Q: What is the starting design, and how does it sit on its target?

A: It is an antibody Fv against a cytoplasmic protein from Stappiaceae, possibly just one domain of it. All structures and binding effects here are computed, and none has been checked by experiment.

Target: MNPDAVVAAHKLSTRQRQRYQNDTQVGCFYCEAVFLAKEIEEWCNEIGEREVTAMCPRCGIDSVISIQEVAELGVSGEEFPKLLKAMSRRWFRQ

Starting design: VH: EVKLEESGGGLVQPGGSMKLSCAASGFTLPKKPMDWVRQSPEKGLEWVAEIFTEDRNYATNYAESVKGRFTISRDDSRSVVYLQMNNLKPEDTGIYYCTGRIHHYWGQGTTLTVSS VL: DIVLTQSPASLAVSLGQRATISCRASESLTMSYSHKLNWFQQKAGQPPKFLIYAAGNYRSGVPARFSGSGSGTDFSLIIHPVEEDDTAVYFCQQRLKKPRTFGGGTKLEIK

Numbering runs sequentially along each chain. H: and L: mark the antibody's heavy and light chains, and target residues have no prefix. The heavy chain covers Tyr30 to Glu32 and the Pro57 to Ile61 loop, while the light chain reaches His10, Trp91 and the stretch from Glu42 to Ile47. Basic antibody side chains pair with Glu32, Glu42 and Asp62.

Q: The first step puts tryptophan in place of H:Phe52, which rests on Tyr30 and Cys31, and lysine in place of L:Arg95, which pairs with Asp62. What happens?

A: Predicted binding is about the same, so the starting design remains the running best. The pose shifts: tryptophan touches only Cys31, and lysine lies against Ile61 without the salt bridge. New contacts from H:Arg101 to the Pro57 loop may offset the losses.

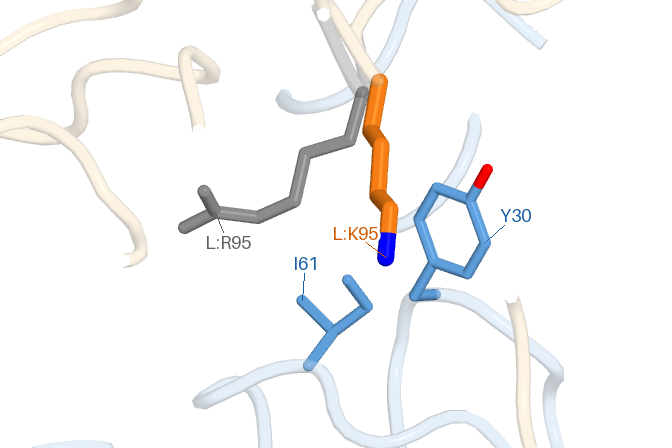
Lysine in place of L:Arg95 near Tyr30 and Ile61, with the old binder laid onto the new pose, the old side chain gray, the new orange and target residues blue. Each close-up shows one of several predicted models, with close polar atoms joined by dashes; some don't hold up in repeat predictions, and the text doesn't count them.

Q: What about tryptophan in place of H:Glu50, which hydrogen-bonds to Tyr30, and phenylalanine in place of H:Arg101, which pairs with Glu42?

A: This is expected to be a much weaker binder, and it is dropped. No reliable placement emerges, so the cause is uncertain, but bulky rings may fit poorly where two polar interactions stood.

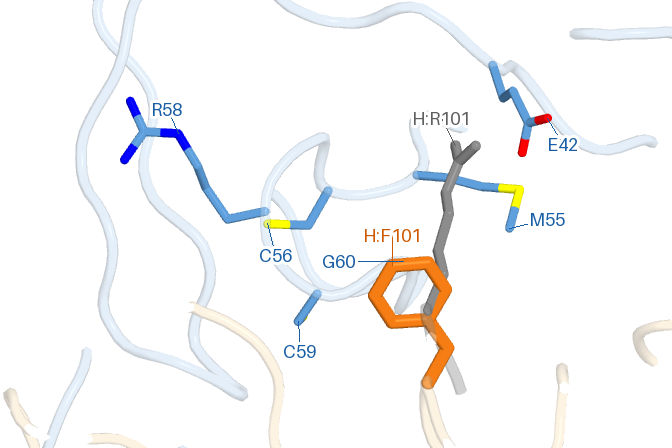
Phenylalanine in place of H:Arg101, with Glu42, Met55, Arg58 and Cys59.

Q: Next, glutamine goes in place of H:Lys31, near the like-charged Arg58, and phenylalanine in place of L:Tyr53, which hydrogen-bonds to Glu42 and touches Cys44 and Met55. Any effect?

A: Predicted binding hardly moves, and neither edit is kept. Glutamine only grazes Arg58, while phenylalanine retains Cys44 and Met55 but loses Glu42. Reduced repulsion might balance the missing hydrogen bond.

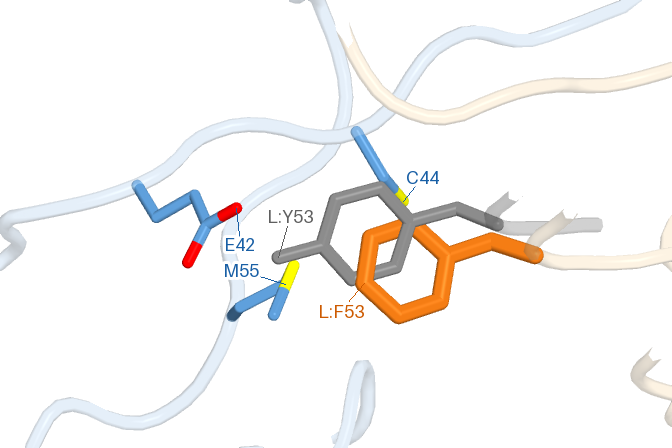
Phenylalanine in place of L:Tyr53, with Glu42, Cys44 and Met55.

Q: And leucine in place of H:Pro33, which touches Arg58 and Cys59, with isoleucine in place of L:Lys98, which hydrogen-bonds to Tyr30 and touches Gln94?

A: The pair is expected to help and enters the running best. Both side chains lie against Tyr30, with leucine also meeting Cys59 and isoleucine Arg93. Their backbones hydrogen-bond to those of Arg58 and Phe92, respectively. Nonpolar cover probably suits the Tyr30 ring, and leucine offers a backbone NH that proline lacks, though neither edit is tested alone.

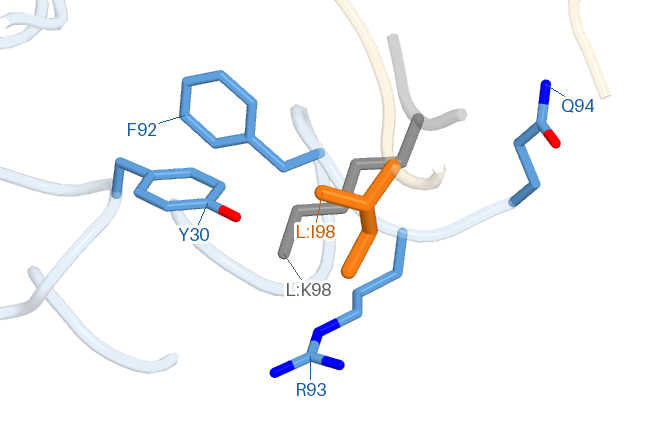
Isoleucine in place of L:Lys98, with Tyr30, Phe92, Arg93 and Gln94.

Q: H:Lys32 now pairs with Glu41 and bonds to the Pro57 backbone, while H:Arg101 pairs with Glu42 and touches Cys59. How do tyrosine in place of the lysine and threonine in place of the arginine fare?

A: Predicted binding is weaker, so both are set aside. Tyrosine lies along Pro57 and Arg58, and threonine still touches Cys59. Leaving two neighboring glutamates without these positive partners is a plausible cost.

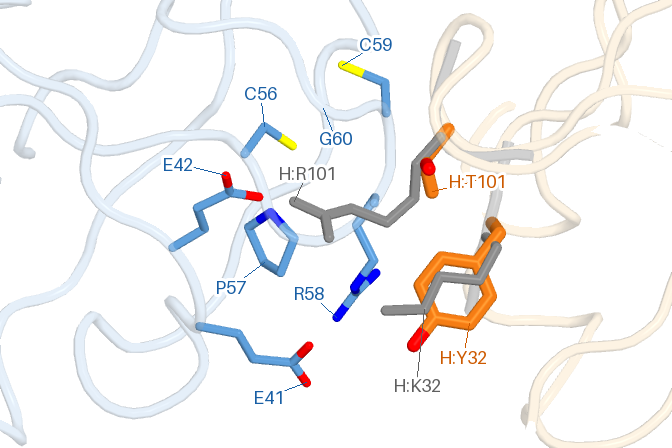
Tyrosine in place of H:Lys32 and threonine in place of H:Arg101, with Glu41, Glu42, Pro57, Arg58 and Cys59.

Q: What of arginine in place of L:His35 and leucine in place of L:Arg59, which only brush Ile47 and Glu42, respectively?

A: No real change is predicted, and the running best stands. Arginine leans on Ile47, and leucine stays at the fringe of Glu42. Both positions seem peripheral here.

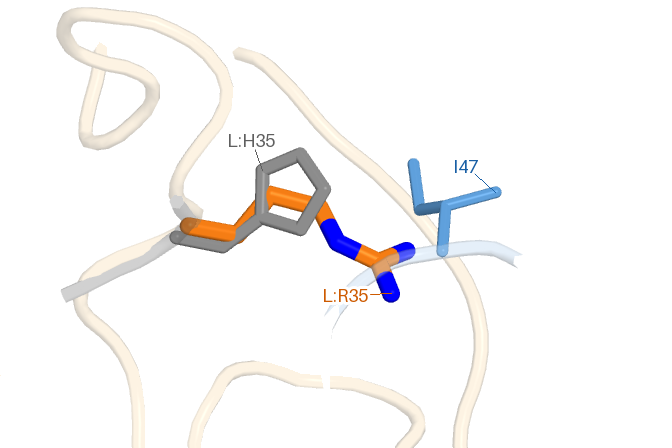
Arginine in place of L:His35, with Ile47.

Q: Suppose arginine goes in place of H:Phe52, now resting on Cys31, and proline in place of L:Tyr58, which has no lasting contact?

A: Predicted binding stays level, and neither is adopted. Arginine keeps Cys31, bonds to the Tyr30 backbone and pairs with Glu32, but it also nears Arg93, so repulsion may cancel the attraction. Proline makes no consistent contact.

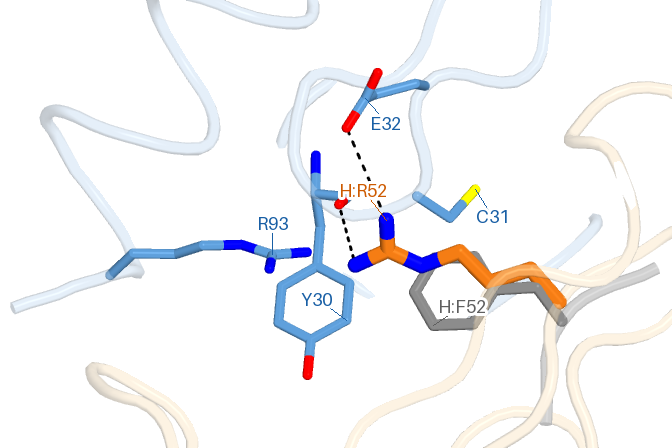
Arginine in place of H:Phe52, with Tyr30, Cys31, Glu32 and Arg93.

Q: H:Arg56 pairs with Glu32 and bonds to the Cys31 backbone, and L:Ser34 hydrogen-bonds to Asp62. What follows from phenylalanine in place of the arginine and tyrosine in place of the serine?

A: They are expected to hurt badly and are discarded. The complex has no dependable pose to inspect. Phenylalanine cannot form a salt bridge, and tyrosine may crowd a site that fits serine; either could be responsible.

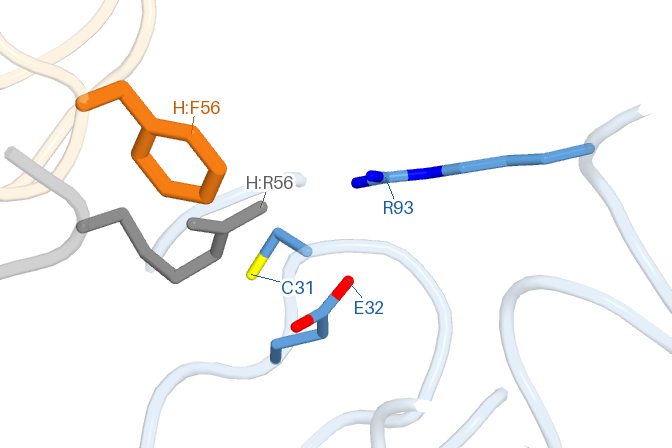
Phenylalanine in place of H:Arg56, with Cys31, Glu32 and Arg93.

Q: How about valine in place of H:Glu50, Tyr30's hydrogen-bond partner, and leucine in place of H:Phe52, against Cys31?

A: A weaker binder is expected, so the running best holds. Neither replacement stays in touch with the target. Tryptophan and arginine at H:52 both reached Cys31, which suggests these smaller side chains fall short.

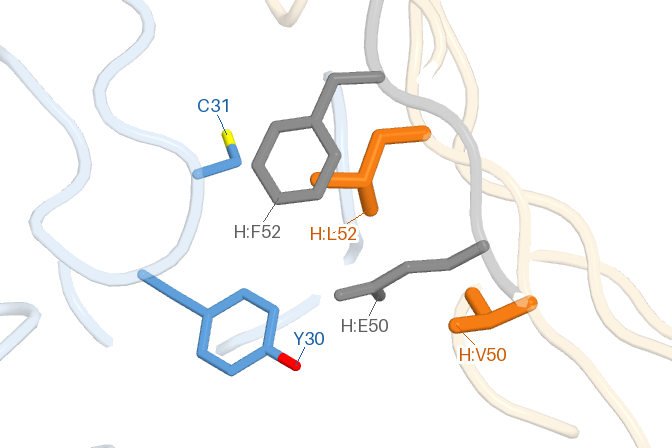
Valine in place of H:Glu50 and leucine in place of H:Phe52, with Tyr30 and Cys31.

Q: Tyrosine again goes in place of H:Lys32, the partner of Glu41 and Pro57, now with glycine in place of L:Ala55, which has no regular contact. The result?

A: Predicted binding is stronger, and both carry forward. Tyrosine lies along Pro57 and Arg58, glycine skims Asn45 to Ile47, and H:Ile102 gains a backbone hydrogen bond with Cys59. The tyrosine contacts and that bond also appeared alongside threonine at H:101, so losing the arginine probably caused that earlier setback. The present gain could come from either edit.

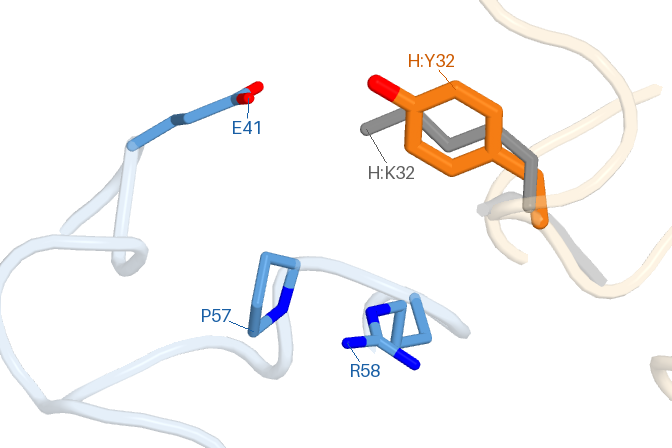
Tyrosine in place of H:Lys32, with Glu41, Pro57 and Arg58.

Q: What about proline in place of H:Asp55, which grazes Ala33 and Arg58, and serine in place of L:Asn57, whose backbone bonds to Asn45?

A: This is expected to be a stronger binder and becomes the running best. Proline settles against Glu32 and Ala33, serine only brushes Asn45, and H:Arg56 switches its hydrogen bond from the Cys31 backbone to Tyr30's. Proline may stiffen the loop and removes a negative charge near Glu32, but its share of the gain is unknown.

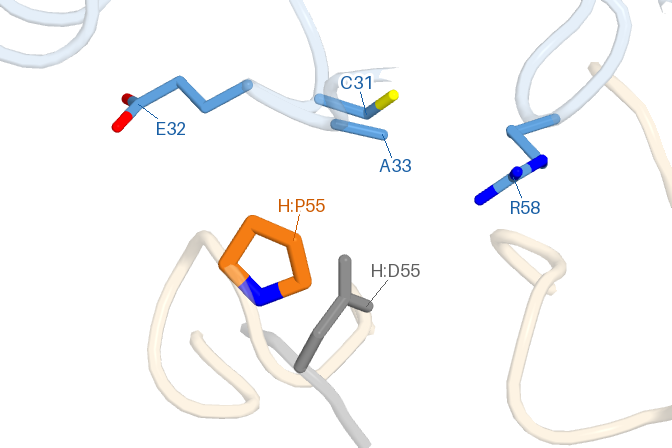
Proline in place of H:Asp55, with Cys31, Glu32, Ala33 and Arg58.

Q: Then comes glutamate in place of L:Lys36, which pairs with Asp62, and asparagine in place of L:Ser57, at the edge of Asn45. What is predicted?

A: Weaker binding, so neither stays. Asparagine touches Cys44 and bonds to Asn45, but glutamate finds no partner, the pose shifts, and L:Met31 leaves His10 and Trp91. Reversing the charge facing Asp62 is the likelier cause, since earlier running bests carried the asparagine.

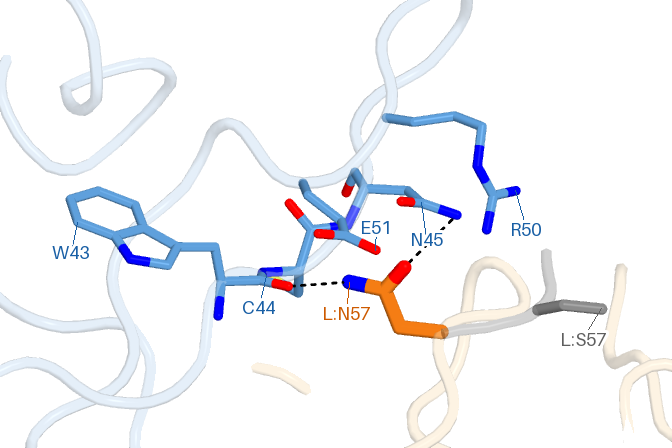
Asparagine in place of L:Ser57, with Trp43, Cys44 and Asn45.

Q: And glycine in place of H:Ile102, which touches Ile61 and bonds backbone to backbone with Cys59, plus arginine in place of L:Ser32, which skims His10 and Arg15?

A: Predicted binding is essentially unchanged, and the edits are left behind. Glycine loses Ile61 but keeps the backbone bond, while arginine lies against Lys11. The isoleucine side chain may be dispensable, unless the arginine compensates.

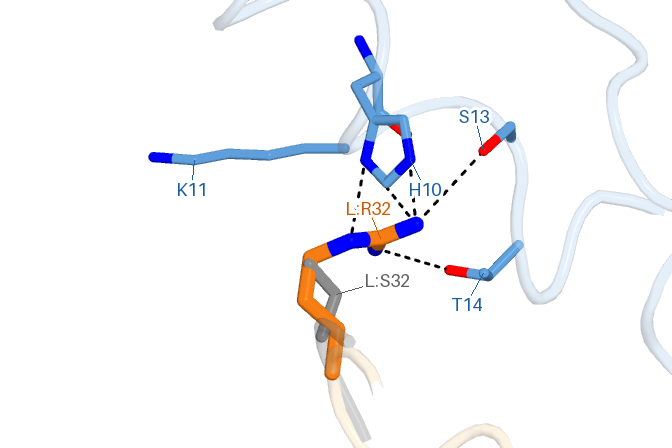
Arginine in place of L:Ser32, with His10, Lys11, Ser13 and Thr14.

Q: H:Arg101 now pairs with both Glu41 and Glu42 and touches Pro57 and Cys59. What does glutamine in its place do, with aspartate in place of H:Ile102, beside Cys59 and Ile61?

A: Predicted binding is far weaker, and both are rejected. Glutamine bonds to the Pro57 backbone but forms neither salt bridge. Aspartate keeps the Cys59 bond and sits against Gly60 and Ile61. Removing a positive charge and adding a negative one probably clashes with this acidic surface.

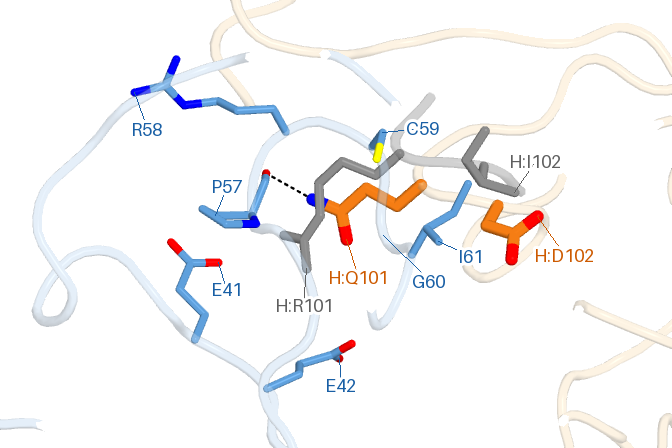
Glutamine in place of H:Arg101 and aspartate in place of H:Ile102, with Glu41, Glu42 and Pro57 to Ile61.

Q: What about phenylalanine in place of L:Tyr33, whose backbone bonds to Arg15, and arginine in place of L:Gly56, which brushes Asn45?

A: The edits are expected to hurt and are not retained. Phenylalanine loses the Arg15 bond and just grazes Glu46. Arginine reaches Ile47, while L:His35 loses Ile47 and L:Ser34 loses Glu46. The added bulk may displace the neighboring loop.

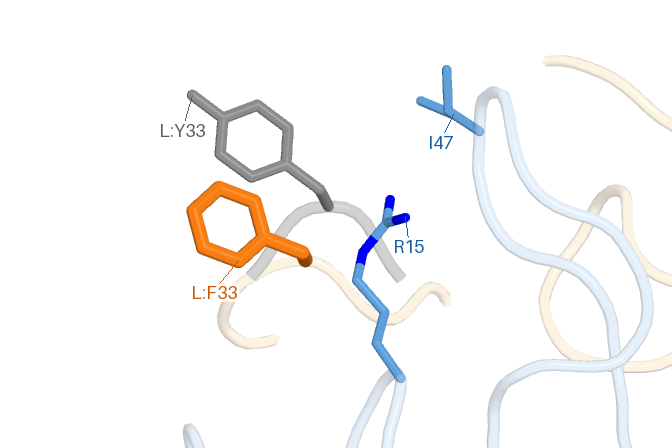
Phenylalanine in place of L:Tyr33, with Arg15 and Ile47.

Q: How does the design fare with tyrosine in place of H:His104, which skims Glu42 and Gly60, and isoleucine in place of L:Lys97, which touches Gln94?

A: It is expected to be a weaker binder, leaving the running best unchanged. Tyrosine hydrogen-bonds to Glu42, but isoleucine loses Gln94, and L:Ile98 loses its backbone bond with Phe92. Those same losses accompanied no change when glycine occupied H:102, so the contacts do not fully explain this.

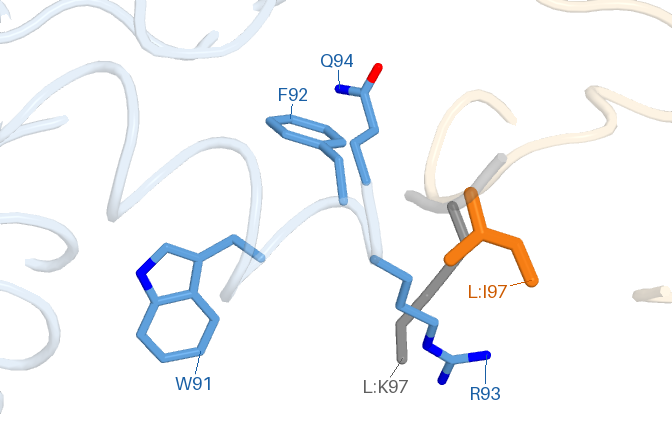
Isoleucine in place of L:Lys97, with Trp91 to Gln94.

Q: H:Pro55 rests on Glu32 and Ala33, and H:Arg56 pairs with Glu32 and bonds to Ser88 and the Tyr30 backbone. What about glycine in place of the proline and histidine in place of the arginine?

A: Predicted binding weakens, and neither is kept. Glycine falls out of contact. Histidine bonds to the Cys31 and Ala33 backbones but lacks the salt bridge and the Ser88 bond. A looser loop and the lost charge may both contribute.

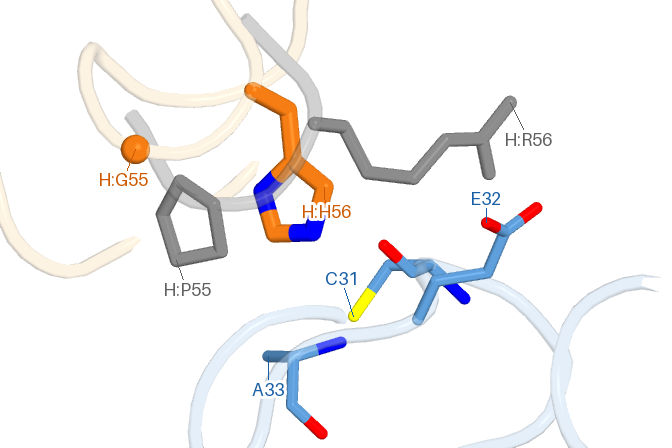
Glycine in place of H:Pro55 and histidine in place of H:Arg56, with Cys31, Glu32 and Ala33 and the old binder laid onto the new pose.

Q: Which design comes out best overall?

A: The one carrying H:Tyr32, H:Leu33, H:Pro55, L:Gly55, L:Ser57 and L:Ile98. It is expected to be a much stronger binder than the start, with moderate confidence in its modeled interface.

Final design: VH: EVKLEESGGGLVQPGGSMKLSCAASGFTLPKYLMDWVRQSPEKGLEWVAEIFTEPRNYATNYAESVKGRFTISRDDSRSVVYLQMNNLKPEDTGIYYCTGRIHHYWGQGTTLTVSS VL: DIVLTQSPASLAVSLGQRATISCRASESLTMSYSHKLNWFQQKAGQPPKFLIYAGGSYRSGVPARFSGSGSGTDFSLIIHPVEEDDTAVYFCQQRLKIPRTFGGGTKLEIK

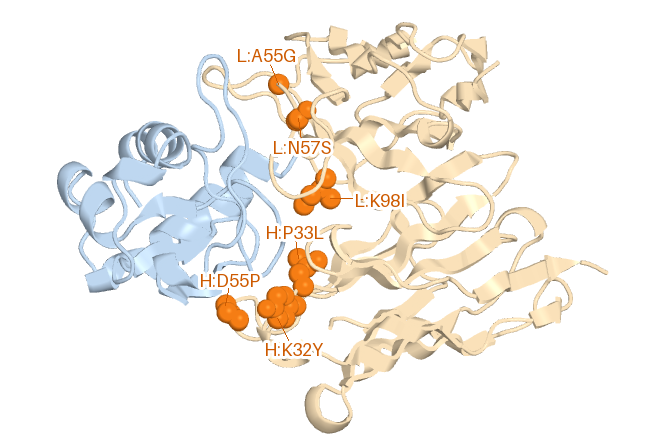
The whole final complex, with the target pale blue, the binder pale orange and side chains that differ from the start as orange spheres.

Q: What does this target want from a binder?

A: The predictions favor positive side chains facing its acidic residues: H:Arg101 at Glu41 and Glu42, H:Arg56 at Glu32, and L:Lys36 at Asp62. Every step replacing one of these weakens predicted binding, though always alongside another edit.

They also favor nonpolar cover on Tyr30 from H:Leu33 and L:Ile98, a tyrosine at H:32 along Pro57 and Arg58, and a compact proline at H:55 against Glu32 and Ala33. Backbone hydrogen bonds to Arg58, Cys59 and Phe92 accompany the gains. Small residues at L:55 and L:57 appear to suit the Asn45 loop.

The predictions argue against negative charges at L:36 or H:102, shrinking H:Glu50 and H:Phe52 together, and probably bulky replacements at H:50, L:34 or L:56. An extra hydrogen bond alone does not ensure stronger predicted binding, especially when an established charge pair is lost.